Nanobody mutations against a cartilaginous fish liver fatty acid-binding protein

The site on liver fatty acid-binding protein from Chondrichthyes posed a problem of mixed chemistry. Its strands and helices presented greasy side chains interspersed with hydroxyls, amides and charges, so a binder had to cover nonpolar surface without stranding polar groups. All structures and binding effects here were computed, not measured, and may be mistaken.

Target sequence: MGISIKEKYSLVCYLSLLHCTDQTFIVMAFNGKYELENQDNFGPFMKALGLSDEMIEKGNDLKSVSEIVQNGNHFKITVTTGTKVLTNEFIVGQETDVQTPTGAKMKAIINLEGTNKLVLKAENVTSITELTGDRLVNTMTIGNIVYTRQSKKIC

Starting nanobody, numbered sequentially along the chain: QVQLVESGGGLVQPGGSLRLSCAASGFTSGPPNMAWFRQAPGKEREGVSWLEGDDGSTTYVDSVKDRFTISRHNANNTVYLQMNMLKPEDTAIYYCAAFDLFIGEIFFLYRRYWGQGTQVTVSS

This is the structural model for those sequences.
């Protein structure tokens, strides 16, 4: 008779993918809330960026939740790490100003490959974010060092 | 625009002291993570001391621990490196650095800002 709370959440996520018109389909595949489960090579990656061992140790223990709202090629992303919250918006393929934690603005272009892969190149770092099932996998590369984050969709 | 300007370098005898200053401008959302690096002739640039923006925590490499002190004057966003009991091996160009780092699921944004450097020479 009734739909469980888990089934309701699953149905809502499914219906988001069906939100389209007769003449166009609006891709909403990234929509959701994602919680960081694990990360690989955080220490070596941050050390290559010049951070101290103490900063690395503190950063490795922080919880991170990302909320993504996608409407076609328009994205709004809110990341909560510890007590800090940062929100940015962009349109795929268009130059945007990304606000950093210190309040500076950096120009960036984020490209979408297929329906499930976002690619950002900035300075000497490449960031690739891929949606695979209910997982969001983010891979960042500096030289030969590859840092990977995995987040699970929780809503 | 973020800008870092160092000052306070110079020539000093062994055992002497110097205080380096780094005036930081262009930050609008609280104090950034700051650091001092140094580069001796023929060597790679190395970190010396770090000051975290969030909680003010300080870190030092072993070779300068108990001789160097990093601090911040919040009113003018100036970071200092007090260097005591200086040795010839402390001779280097000292650089102020700031870190702007954001890691999210789509955004990895990293920028390290450098000053122009200030020479410190410890010699008889």
């Amino acid at each position: 008779m009734g739909i469980s709370i888990k089934e309701k959440y699953s149905l809502v996520c499914y219906l988001s993918l069906l939100h389209c018109t007769d003449q166009t389909f609006i891709v909403m595949a990234f929509n959701g809330k994602y919680e960081l489960e694990n990360q690989d090579n955080f220490g070596p990656f941050m050390k290559a960026l010049g951070l101290s061992d103490e900063m690395i140790e503190k950063g490795n223990d922080l919880k991170s939740v990302s909320e993504i709202v996608q409407n076609g090629n328009h994205f709004k992303i809110t990341v909560t790490t510890g007590t800090k919250v940062l929100t940015n918006e962009f349109i795929v393929g268009q130059e945007t100003d990304v606000q950093t934690p210190t309040g500076a603005k950096m120009k960036a272009i984020i490209n979408l490959e297929g329906t499930n892969k976002l690619v950002l190149k900035a300075e000497n770092v490449t960031s690739i974010t891929e949606l695979t099932g209910d997982r969001l996998v983010n891979t960042m590369t500096i030289g030969n060092i590859v840092y990977t984050r995995q987040s699970k969709k929780i809503c | 625009q973020v800008q870092l300007v160092e000052s306070g370098g110079g020539l000093v005898q062994p055992g002497g002291s110097l205080r380096l200053s780094c005036a930081a401008s262009g930050f609008t959302s609280g104090p950034p993570n700051m650091a001092w690096f140094r580069q001796a002739p023929g060597k790679e640039r190395e970190g010396v001391s770090w000051l975290e923006g969030d909680d003010g925590s300080t870190t030092y490499v072993d070779s300068v621990k108990d001789r160097f002190t990093i601090s911040r004057h919040n009113a003018n966003n100036t970071v200092y490196l007090q260097m005591n009991m200086l040795k010839p091996e402390d001779t280097a160009i000292y650089y102020c650095a700031a870190f702007d780092l954001f890691i999210g699921e789509i955004f990895f944004l990293y920028r390290r800002y450098w000053g122009q450097g200030t020479q410190v020479t410890v010699s008889s």

Every mutation was made in the binder, on the running best.

Relative to the starting design, I106V in CDR3 made the nanobody a better predicted binder. Valine kept isoleucine's contacts with the target's I77, F90, L118 and T129 and its backbone hydrogen bond to S127, while adding contact with I110 and a backbone bond to T129. The smaller side chain may have let the loop settle closer to the strands. I106V was carried forward.

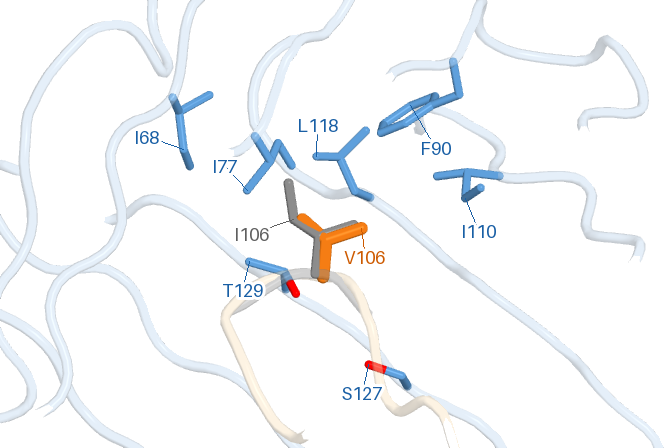
I106V beside target I77, F90, I110, L118, S127 and T129, with the old side chain gray, the new one orange and target residues blue. In every panel, a dashed line is a polar contact in that particular model; the description keeps to bonds found in a majority of the models.

The bottom line on F107R with L109F, both in CDR3, was poorer predicted binding. Arginine lost phenylalanine's contacts with the target's I77 and F90, although F109 added the target's T100 and M106. Placing a charge among nonpolar residues was a plausible cost, but the mutations were not separated.

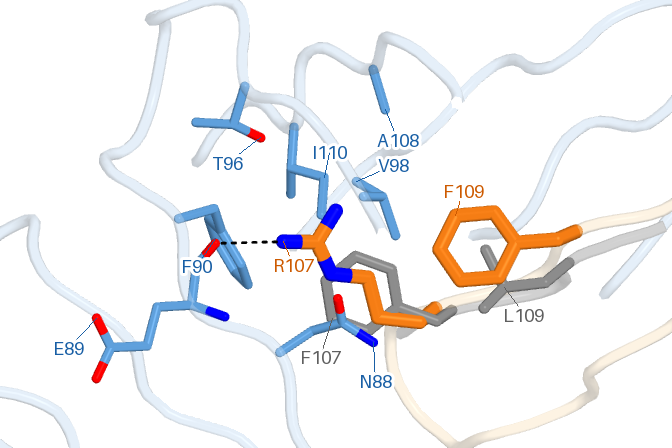
F107R and L109F near target N88, F90, V98 and I110.

The F102M mutant, modelled with the target, seemed no different as a binder. Methionine in this CDR3 position still lay against the target's L86 and P101 but gave up V79, suggesting that a flexible nonpolar chain could stand in for the ring. The running best stayed.

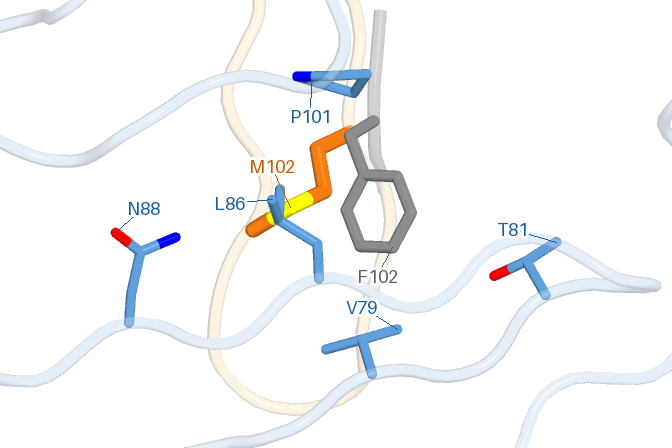
F102M with target V79, L86 and P101.

Here R112Y in CDR3 kept predicted binding steady and was not adopted. Tyrosine preserved the hydrogen bond to the target's L49 backbone, touched that residue and also bonded to the G50 backbone. Losses elsewhere, including the bond from binder S57 to target K58, may have offset these gains.

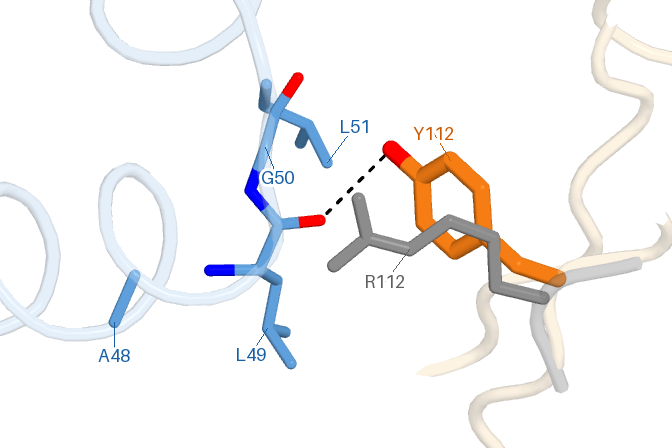
R112Y with target L49 and G50.

Once F99N and R111K were made in CDR3, the modelled interaction was undermined. Asparagine only grazed the target's L51, which phenylalanine had covered, while lysine retained arginine's contact with M106. The binder's I103 also lost the target's M140 and Y147. Reduced nonpolar contact could explain the decline, though either mutation might have contributed.

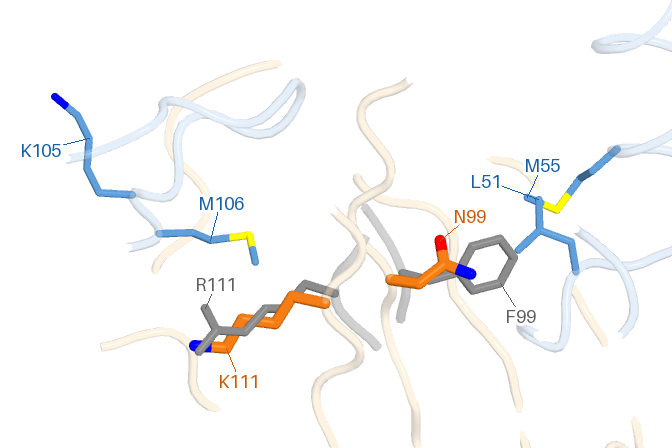
F99N and R111K with target L51 and M106.

Together, E52D in CDR2 and E105D in CDR3 enhanced predicted affinity. D52 lost contact with the target's M55 but kept the salt bridge to K58. D105 retained the salt bridge to target R149 and the hydrogen bond to S151, and gained a bond to S66. Shorter acids may have held their partners with less flexibility to give up. Both were carried forward, with the credit undivided.

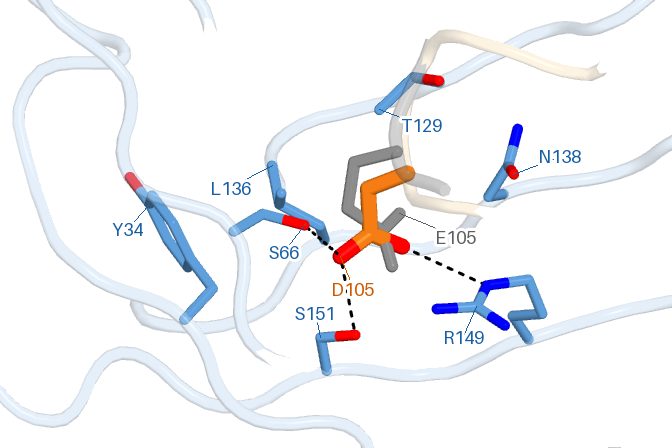
E105D with target S66, L136, R149 and S151.

Relative to that running best, L51V in CDR2 with F102Y made a poorer predicted binder. Binder position 51 only brushed the target's M55 before and after, while tyrosine exchanged the target's T81 for V98. These small shifts did not explain the result.

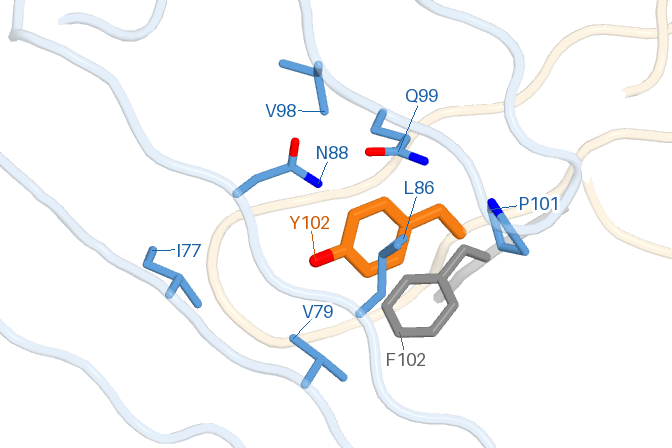
F102Y with target V79, L86, V98 and P101.

For D54G in CDR2, the verdict was poorer predicted binding. Aspartate had formed a salt bridge with the target's K84, whereas glycine made no lasting contact. Losing that charge pair was the likely cause, perhaps compounded by a looser loop.

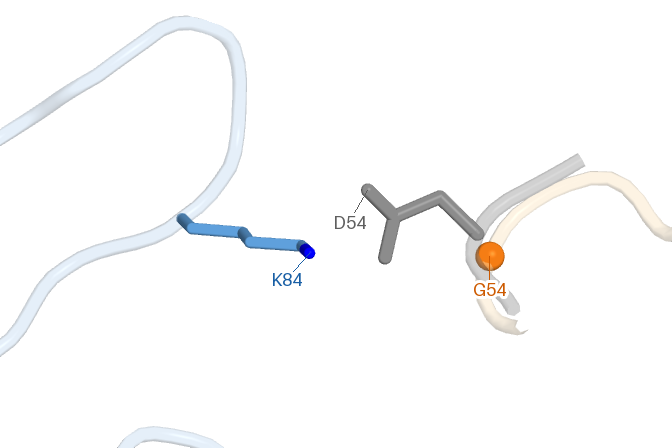
D54G with target K84.

The mutant carrying G104L and Y113M in CDR3 seemed a weaker binder in the model. Glycine had skimmed the target's V79, N138, M140 and R149; leucine pressed against V79. Methionine lost tyrosine's faint contact with target A104. Neighbouring contacts rearranged, with binder D105 losing target L136 and binder F107 losing target N88, so added bulk may have displaced the loop.

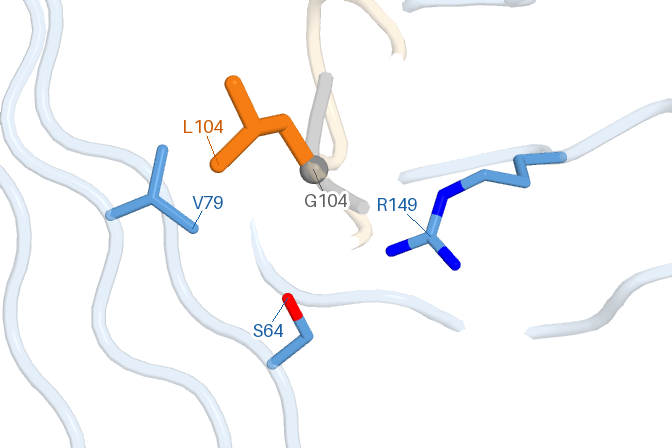
G104L with target S64, V79 and R149.

Here D105P with F107I lowered predicted binding. Proline could form neither aspartate's salt bridge to target R149 nor its hydrogen bonds to S66 and S151. Isoleucine kept the target's N88 and F90 but lost I77, V98 and L120. Either the polar or the nonpolar losses could have been responsible.

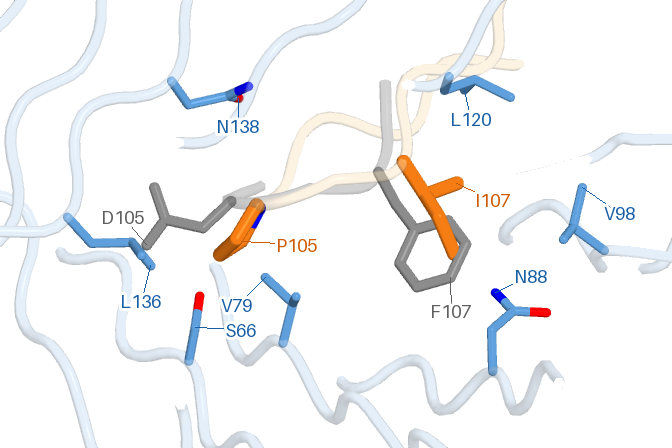
D105P and F107I with target S66, N88, V98, L120 and L136.

With G30T made in CDR1, the modelled interaction was preserved at about the level of the running best. Glycine had only approached the target's P101 and T102, while threonine hydrogen-bonded to the P101 backbone. The new bonding brought no evident benefit, and the mutation was left behind.

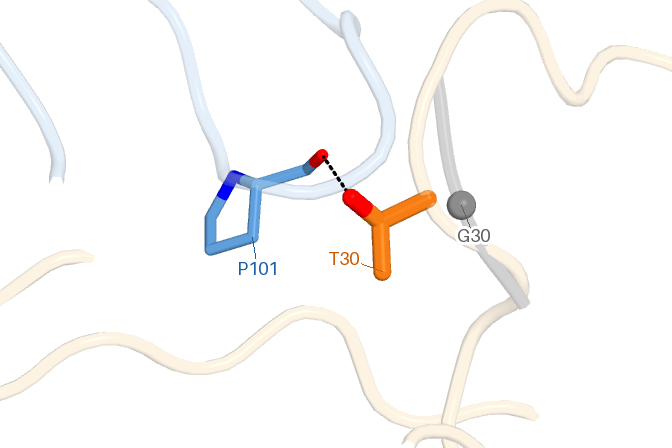
G30T with target P101.

The L51K and G104A substitutions together reduced predicted affinity. Lysine, like leucine, hardly met the target's M55. Alanine contacted target V79, and binder F107 lost target L120. Both mutants that enlarged G104 had thus declined, hinting at limited room, although each carried another mutation.

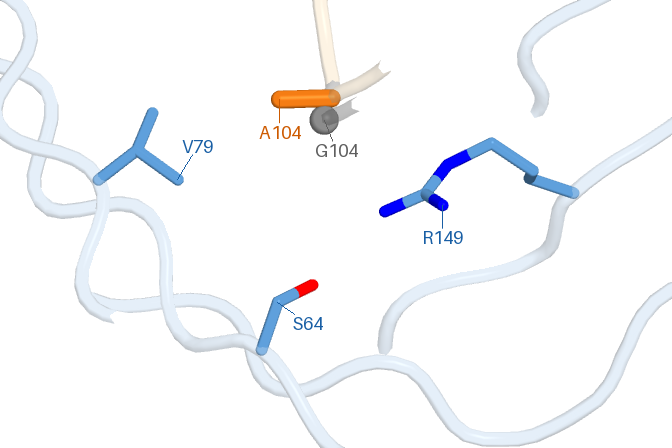
G104A with target S64, V79 and R149.

Relative to the running best, F102Y with L109A made a poorer predicted binder. Tyrosine again traded the target's T81 for V98. Alanine retained the target's M106 but could not reach V98 and T100 as leucine had, possibly leaving a gap.

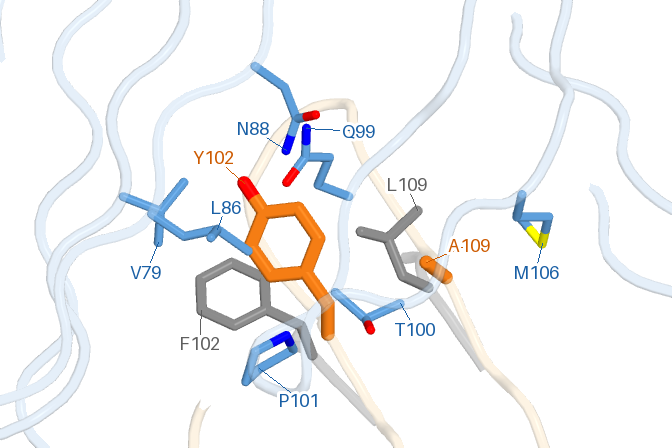
F102Y and L109A with target V79, L86, T100, P101 and M106.

The bottom line on D55Y in CDR2 with D100I in CDR3 was far poorer predicted binding. Tyrosine forfeited the salt bridge to target K58 and found no stable replacement. Isoleucine still touched target T100 but lost aspartate's hydrogen bonds to T100 and T102. Stripping polar partners from separate parts of the site probably explained the large drop.

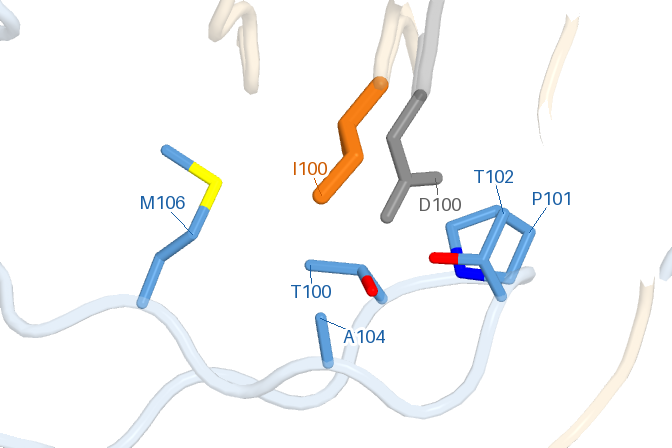
D100I with target T100, P101 and T102.

The mutant with F102Y alone seemed a stronger binder in the model and became the running best. Tyrosine kept the target's V79, L86 and P101, swapped T81 for V98, and now hydrogen-bonded to N88. Its hydroxyl plausibly suited an amide set among nonpolar residues. That bond had been absent alongside L51V or L109A, which now looked like the liabilities in those earlier pairs.

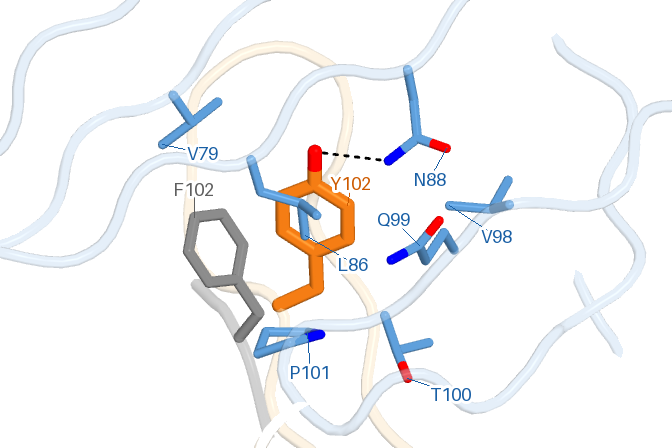
F102Y with target V79, L86, N88, V98 and P101.

Here R111I lowered predicted binding sharply. Isoleucine maintained contact with the target's M106 but lost arginine's salt bridge to E123 and hydrogen bond to the K105 backbone. Some CDR1 contacts also disappeared. Nonpolar contact alone apparently could not replace arginine's reach and charge.

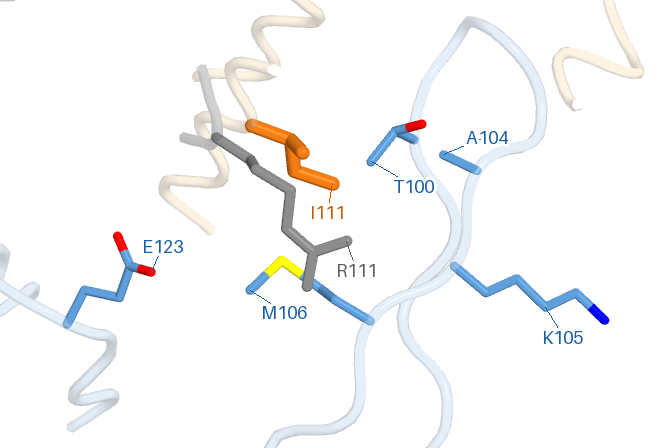
R111I with target K105, M106 and E123.

The best design overall combined E52D, F102Y, E105D and V106 from the I106V mutation. It was predicted to bind far better than the start, with a confidently modelled interface.

Final sequence: QVQLVESGGGLVQPGGSLRLSCAASGFTSGPPNMAWFRQAPGKEREGVSWLDGDDGSTTYVDSVKDRFTISRHNANNTVYLQMNMLKPEDTAIYYCAAFDLYIGDVFFLYRRYWGQGTQVTVSS

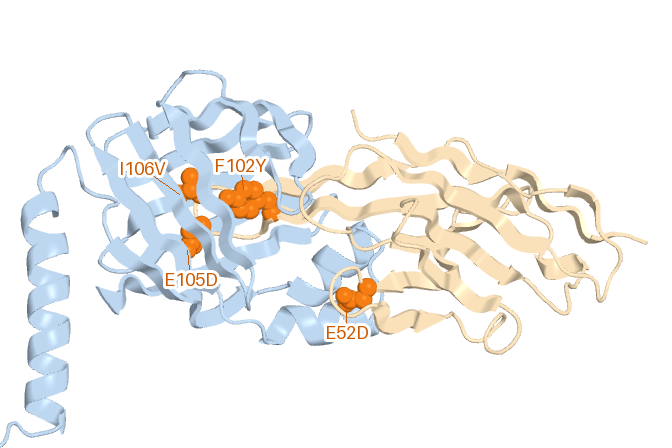
The final complex, with the target pale blue, the binder pale orange and side chains differing from the start as orange spheres.

The predictions favored a CDR3 that paired nonpolar packing with well-placed polar groups. Its core was a compact valine at 106 and phenylalanine at 107 against the target's I77 and F90, with leucine at 109 near M106 and tyrosine at 102 reaching N88. The binder's I103, F108 and Y110 also contacted the target extensively but were never varied. The favored charges were binder D105 facing target R149, binder D100 facing target T100 and T102, binder R111 facing target E123, and CDR2 aspartates at 52, 54 and 55 facing target K58 and K84.

The clearest changes to avoid were removing the charged side chains at binder positions 54 and 111. Paired mutants argued more tentatively against replacing D55, D100 or D105 with uncharged residues, enlarging G104, shrinking L109, or altering L51, F99 or F107. Extra hydrogen bonds at binder positions 30 and 112 offered no predicted gain.